# Side-chain requirements for a minibinder against HxlR

The surface that the binder covered on HxlR, a bacterial HTH-type transcriptional activator, comprised helices rich in arginine and lysine, adjoining strands, and a loop of valines and prolines. The 83-residue minibinder met it mainly through its third helix. All structures and binding effects described here were predicted by computation, not measured.

Target sequence: MSKAKQSISCCPPQAASASEETYCPVEATINLIGGKYKSLILWKLAHNTLRFSQLRREVPGATPKMLTQQLRELETHGLIRRKVFPVVPPKVEYSLTAFGHSLKPVLEAMYTWGTGYLHTQGLEVNCSMEPFAEEDEAEIA

Starting binder sequence: SRLFDELMSVLLEALRREGPGADFDEAKKESRRLIEENGGKISQDDLDDAFAVLVIDIEEAKSDEERIEILRNFVRTLMEMAQ

Predicted structure:
């Protein structure tokens, strides 16, 4: 009956199947905002609703294909919404959802910690992410 | 209609080369050049937005026949934008 080593070696692979399994909270957050441009996109959209062309200028390191892919993933996760206006020329706007806005404290903590880290490395902040001010809150009806 | 045919040719060639996942970057540059050569004007912001929609529409289409129709409508839109 008592088999000491027949059970779990260390970590049950609840997330091994990549299905709707329980995740570590940090891992869950990384899955939503990780990647090369997602945090920057979210930061910029926390300040303003932006057209695709404006996001191109705000995220200049991304090719149009990469930007489109990143935006599509963020939309699939419910963090942003895309609005296409039925006009000529077509106009596309992106904005944060309420769920997307809930990430703002996380992004701010990352910025603050990263700023301190860069300082310890003797590096200056060189980033287009502007700190949030109270009048920069995005959800104005 | 010569502009229509030239724009269609550029977009069809991009679709042929790159498939349904096309980003149309080179086709966008050539489209702007063709429009300007024919006396039209189009803002880069409007062009970028229009192509962002095209990329999504082409990728989501279910057949090449549907993709061709999307391109036809897109060219008509570009020509209207350029007036």
């Amino acid at each position: 009956m008592s088999k000491a080593k027949q059970s779990i070696s260390c970590c049950p692979p609840q997330a091994a199947s990549a299905s709707e399994e329980t995740y570590c909270p940090v891992e869950a957050t990384i899955n939503l905002i990780g990647g090369k441009y997602k945090s920057l996109i979210l930061w910029k959209l926390a300040h303003n609703t932006l057209r695709f062309s404006q996001l191109r200028r705000e995220v200049p390191g991304a090719t149009p294909k990469m930007l489109t892919q990143q935006l599509r993933e963020l939309e699939t996760h419910g963090l942003i919404r895309r609005k296409v206006f039925p006009v000529v020329p077509p106009k596309v706007e992106y904005s944060l959802t309420a769920f997307g806005h809930s990430l703002k404290p996380v992004l701010e903590a990352m910025y603050t910690w990263g700023t301190g880290y860069l300082h310890t490395q003797g590096l200056e902040v060189n980033c287009s992410m502007e700190p949030f001010a109270e009048e920069d809150e995005a959800e104005i009806a | 209609s010569r502009l229509f045919d030239e724009l269609m040719s550029v977009l069809l060639e991009a679709l042929r080369r790159e498939g349904p996942g096309a980003d149309f970057d080179e086709a966008k540059k050539e489209s702007r050049r063709l429009i300007e050569e024919n006396g039209g004007k189009i803002s880069q912001d409007d062009l970028d937005d229009a192509f962002a929609v095209l990329v999504i529409d082409i990728e989501e289409a279910k057949s090449d026949e549907e993709r061709i129709e999307i391109l036809r409508n897109f060219v008509r839109t570009l020509m209207e934008m350029a007036q």

Residues belong to the binder unless assigned to the target.

## 1. K28→Y

K28, in helix 2, lay near the like-charged target R56. With K28→Y, the binder was expected to bind about as tightly as before. Tyrosine made no steady contact, and removing the apparent repulsion brought no evident benefit, so lysine stayed.

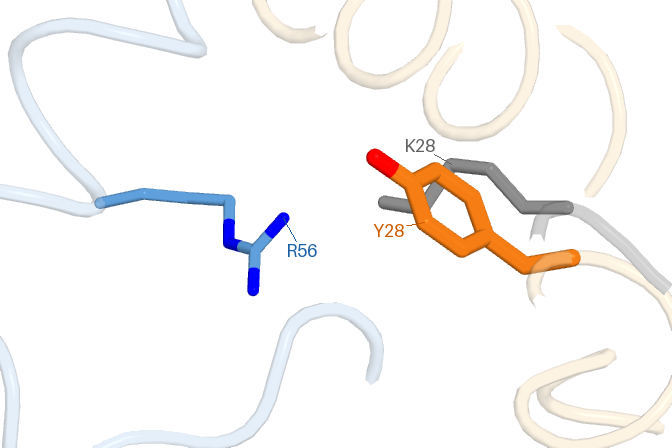
K28→Y beside target R56, with the old side chain gray, the new one orange and the target blue. Here and below, any dashes link polar atoms that lie close in one sampled model; the description keeps to bonds found in a majority of the models.

## 2. D23→T and E59→R

Loop residue D23 rested against target K65, while E59 in helix 3 formed a salt bridge with target R72. Carrying both replacements, the design was probably a far stronger binder, and it became the best design so far. T23 only grazed target K65, and R59 lay against target R72 despite their like charges. D46 lost its salt bridge to target R51, but D49, V53 and I56 gained packing against target S53, K91 and V92, respectively. Closer seating of helix 3 may explain the gain, which neither replacement could claim alone.

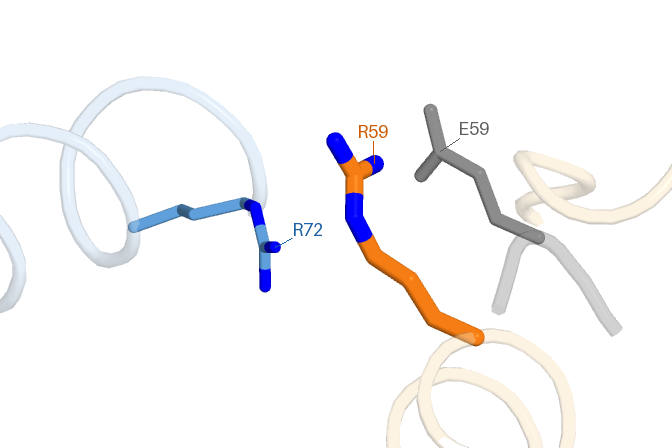
E59→R with target R72.

## 3. D45→E, T77→Y and E80→F

D45 in helix 3 touched target S53 and paired with target R57; in helix 4, T77 met target V88 and P90, and E80 met V88. Together, the replacements severely compromised predicted affinity and were discarded. The binder could not be placed reliably, leaving the cause unresolved.

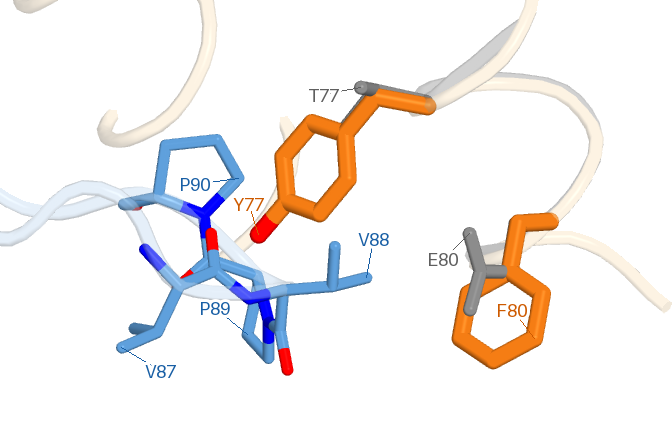
T77→Y and E80→F, overlaid on the earlier pose, with target V87, V88, P89 and P90.

## 4. D25→A, K28→Q and D48→Y

In helix 2, D25 brushed target P64 and K65, and K28 brushed P64; D48 in helix 3 lightly touched target F52, S53 and R56. With these replacements, the binder was expected to bind far less tightly. A25 and Q28 made no steady contact, while Y48 pressed against target F52 and R56. The binder shifted and D49 and V53 lost packing, perhaps to accommodate the ring.

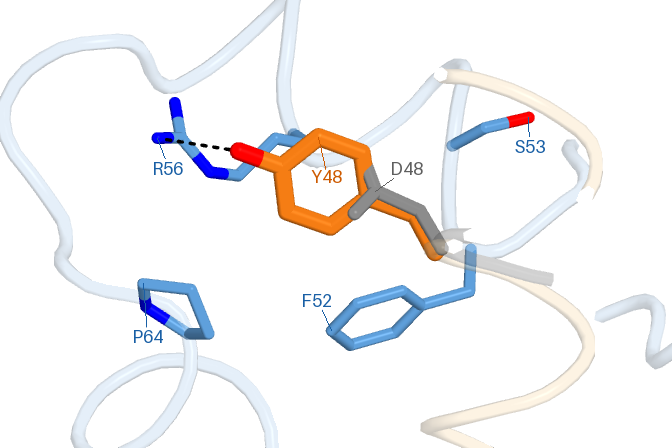
D48→Y among target F52, S53, R56 and P64.

## 5. D45→V

This trial replaced only D45, the partner of target S53 and R57. Carrying D45→V, the design was probably a much weaker binder than the best design so far. No dependable binding arrangement emerged. Valine cannot form a salt bridge and suits helices poorly, and either property may have mattered.

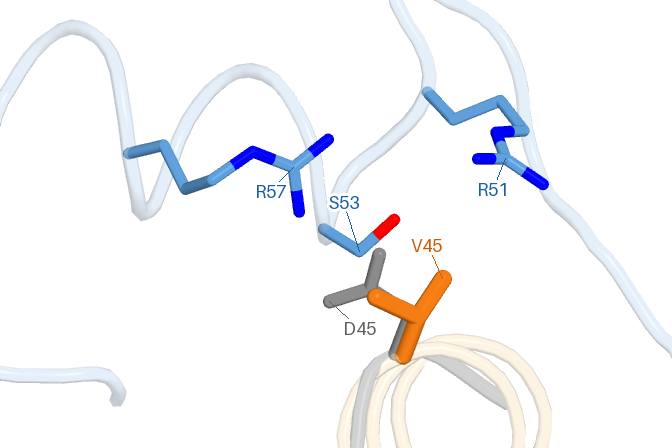
D45→V, overlaid on the earlier pose, with target R51, S53 and R57.

## 6. E80→D

E80 lay against target V88. Introduced alone, E80→D sharply reduced computed affinity. Aspartate made no steady contact, T77 also lost target V88, and D49 lost packing against target S53 and K91. Because the charge was unchanged, shorter reach or poorer helix formation was the likelier cause.

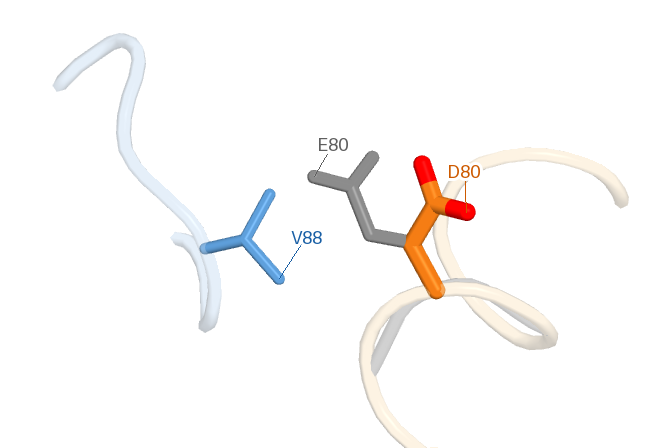
E80→D near target V88, with the earlier binder overlaid on the new pose.

## 7. D46→S, E80→K and M81→L

D46 in helix 3 and M81 in helix 4 both touched target P89, and E80 touched target V88. With all three replaced, the binder was expected to bind less tightly. L81 reached both target residues, but S46 and K80 made no stable contact and T77 lost target V88. Thinner coverage of the target loop may have been responsible.

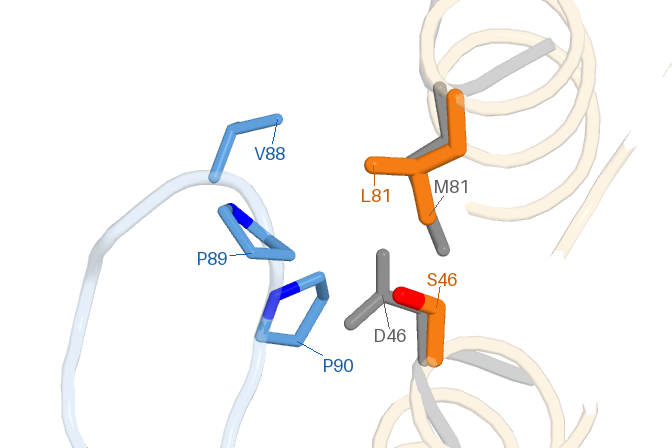
M81→L and D46→S with target V88, P89 and P90.

## 8. K28→R

K28 made only glancing contact with target P64. Carrying K28→R, the design was probably a stronger binder, and it became the best design so far. R28 lay near the like-charged target R56, while D48 gained packing against target S53. Since tyrosine had changed little here, the benefit may have been an indirect effect particular to arginine.

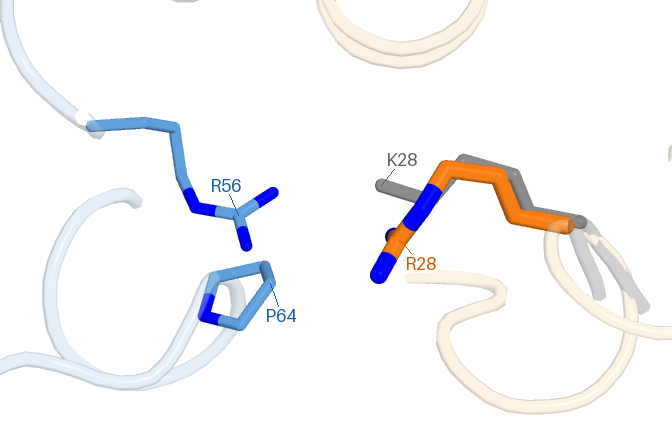
K28→R with target R56 and P64.

## 9. G21→N

Loop residue G21 had no steady contact with the target. G21→N improved predicted affinity and was carried forward. Asparagine made no steady contact either, so the contacts did not explain the gain.

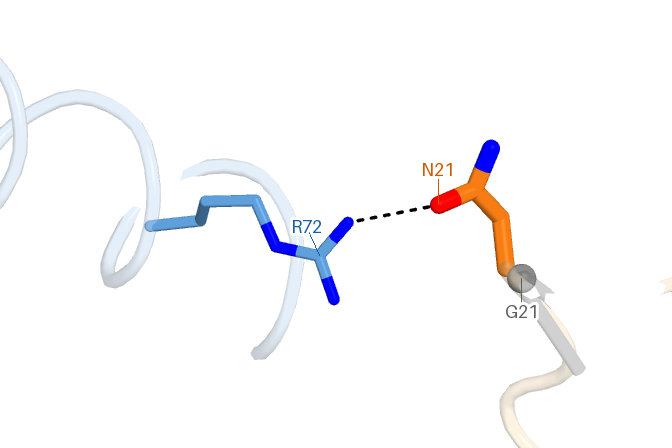
G21→N with target R72.

## 10. A22→G

The neighbouring A22 also lacked a lasting target contact. With A22→G, the binder was expected to bind about as tightly, and alanine was retained. Glycine likewise found no partner, suggesting that the methyl group contributed little.

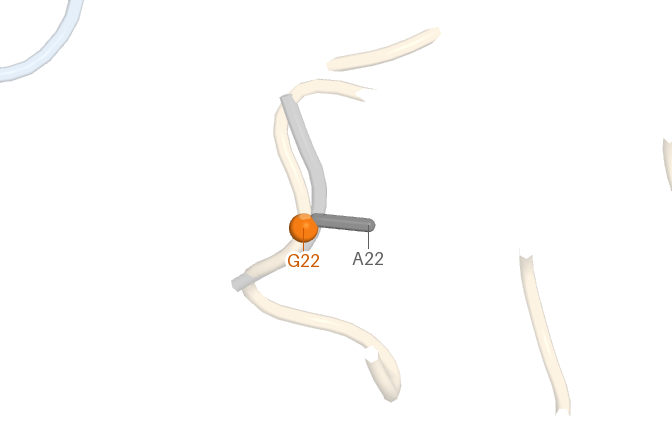
A22→G, with no target residue near enough to draw.

## 11. A27→S, D57→W and E80→K

Neither A27 in helix 2 nor D57 in helix 3 steadily engaged the target, whereas E80 touched target V88. Carrying these replacements, the design was probably a stronger binder, and all three were kept. W57 lay against target V84 and P86, I56 also gained V84, K80 maintained the contact with target V88, and S27 remained unengaged. Covering a nonpolar patch with tryptophan plausibly helped, although no variant isolated it.

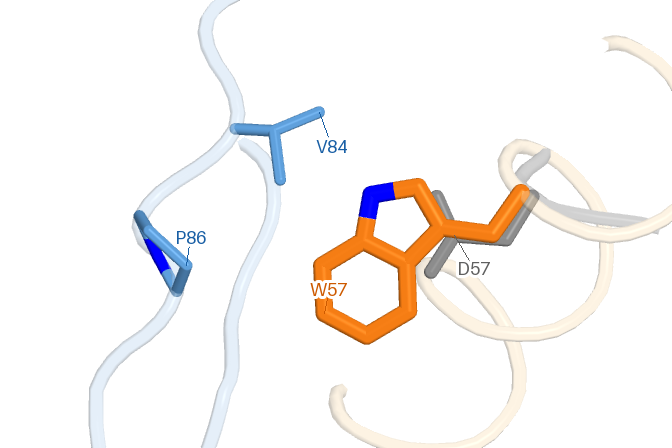
D57→W with target V84 and P86.

## 12. D48→F

D48 now touched target S53 and formed a salt bridge with target R56. D48→F greatly compromised modelled affinity. Phenylalanine contacted target F52, S53, R56 and P64, and new contacts appeared elsewhere, but the salt bridge disappeared and T23 and D25 lost packing. As with tyrosine earlier, aromatic bulk seemed a poor substitute for a small acidic side chain.

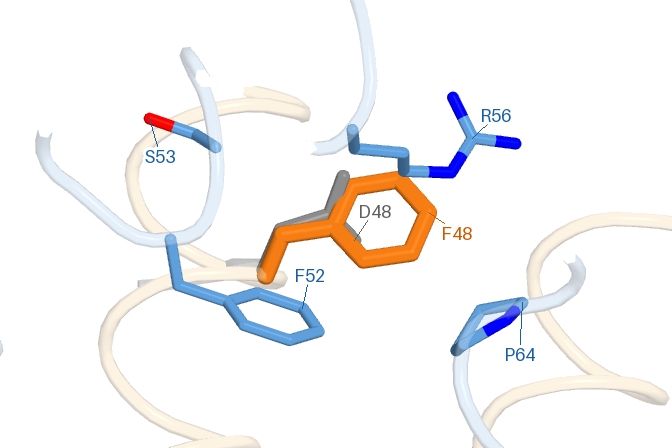
D48→F among target F52, S53, R56 and P64.

## 13. D49→K, A52→V and E60→P

In helix 3, D49 paired with target R51, hydrogen-bonded to target S53 and touched target K91; A52 met target F52, and E60 paired with target R82. With these replacements, the binder was expected to bind far less tightly. It could not be positioned with confidence. Charge reversal beside an arginine and proline within a helix were both plausible causes.

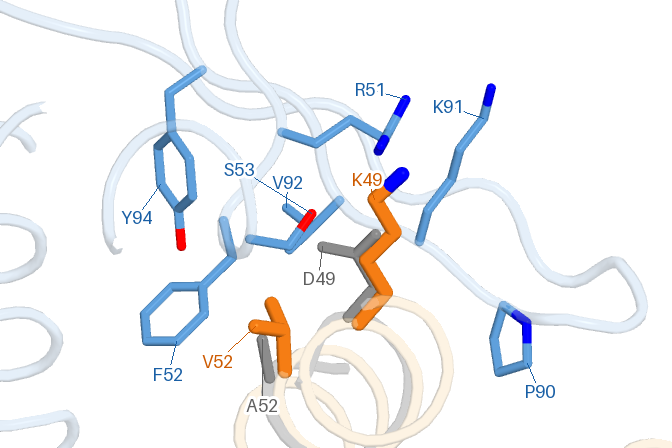
D49→K and A52→V, overlaid on the earlier pose, with target residues including R51, F52, S53 and K91.

## 14. D45→Q and I56→W

D45 engaged target S53 and R57, while I56 in helix 3 rested on target strand residues R82, V84 and V92. Carrying both replacements, the design was probably a far weaker binder. Q45 kept target S53 but exchanged the salt bridge for a hydrogen bond, and W56 retained only target R82. Lost charge pairing, a poorer fit against the valines, or both may have been responsible.

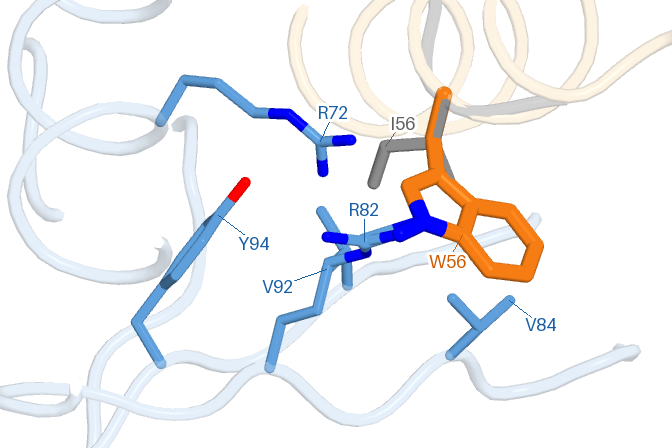
I56→W with target R72, R82, V84, V92 and Y94.

## 15. A52→V, V55→A and I56→T

Along helix 3, A52 touched target F52, V55 skimmed target T68 and R72, and I56 covered the target strands. The replacements gave a much lower predicted affinity. V52 added target V92, A55 only grazed target R72, and T56 hydrogen-bonded to target R82 but lost both valines. D25 also lost its contacts, although N21, A22 and D48 gained some. As in the preceding trial, lost nonpolar packing at position 56 was a possible cause.

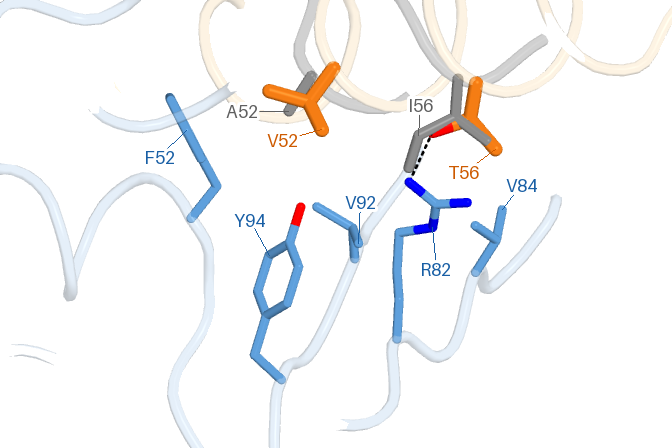
I56→T and A52→V with target F52, R82, V84, V92 and Y94.

## 16. D46→L and E60→Q

D46 touched target P89, and E60 formed a salt bridge with target R82. With both replaced, the binder was expected to bind about as tightly, and neither replacement was kept. L46 preserved its contact, M81 gained target P90, and Q60 scarcely reached target R82. Either the salt bridge mattered little or the added packing offset its loss.

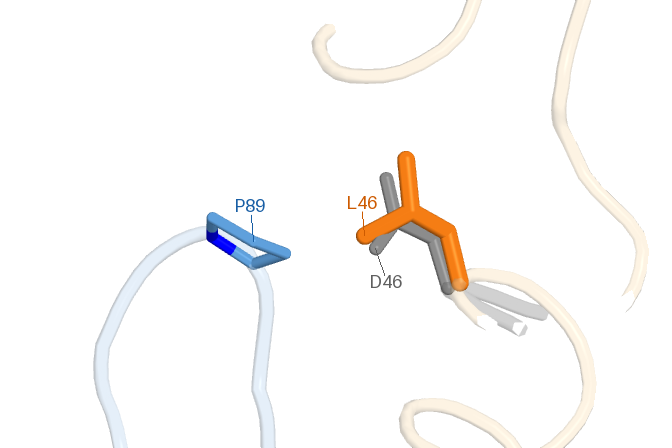
D46→L with target P89.

## The resulting design and the preferences of the target

The best design overall came from trial 11 and was predicted to bind far more tightly than the start. It carried G21→N, D23→T, A27→S, K28→R, D57→W, E59→R and E80→K.

Final binder sequence: SRLFDELMSVLLEALRREGPNATFDESRKESRRLIEENGGKISQDDLDDAFAVLVIWIREAKSDEERIEILRNFVRTLMKMAQ

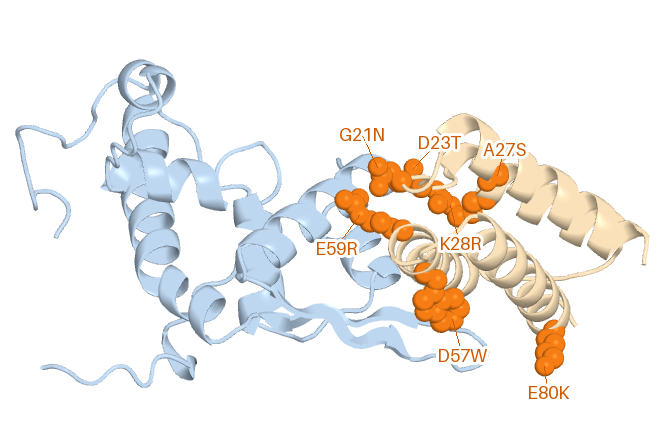
The final complex, with the target pale blue, the binder pale orange and side chains that differ from the start as orange spheres.

The predictions favored aspartates at binder positions 45, 48 and 49, facing target R57, R56 and R51 around S53. Further along helix 3, they favored a nonpolar face: small A52 against target F52, aliphatic V53 and I56 on the strands, and W57 over target V84 and P86, although the evidence here came from contacts and combined replacements. In helix 4, T77, M81 and a long, flexible side chain at position 80 covered the target loop from V88 to P90. At the periphery, N21 and R28 were preferred for reasons the contacts left unclear.

The predictions disfavored valine at position 45, aromatic rings at 48 and aspartate at 80, as well as combinations that reversed the charge at 49 or made 56 bulky or polar. Charge complementarity appeared most important at the aspartate cluster, since R28 and R59 were both accommodated beside target arginines.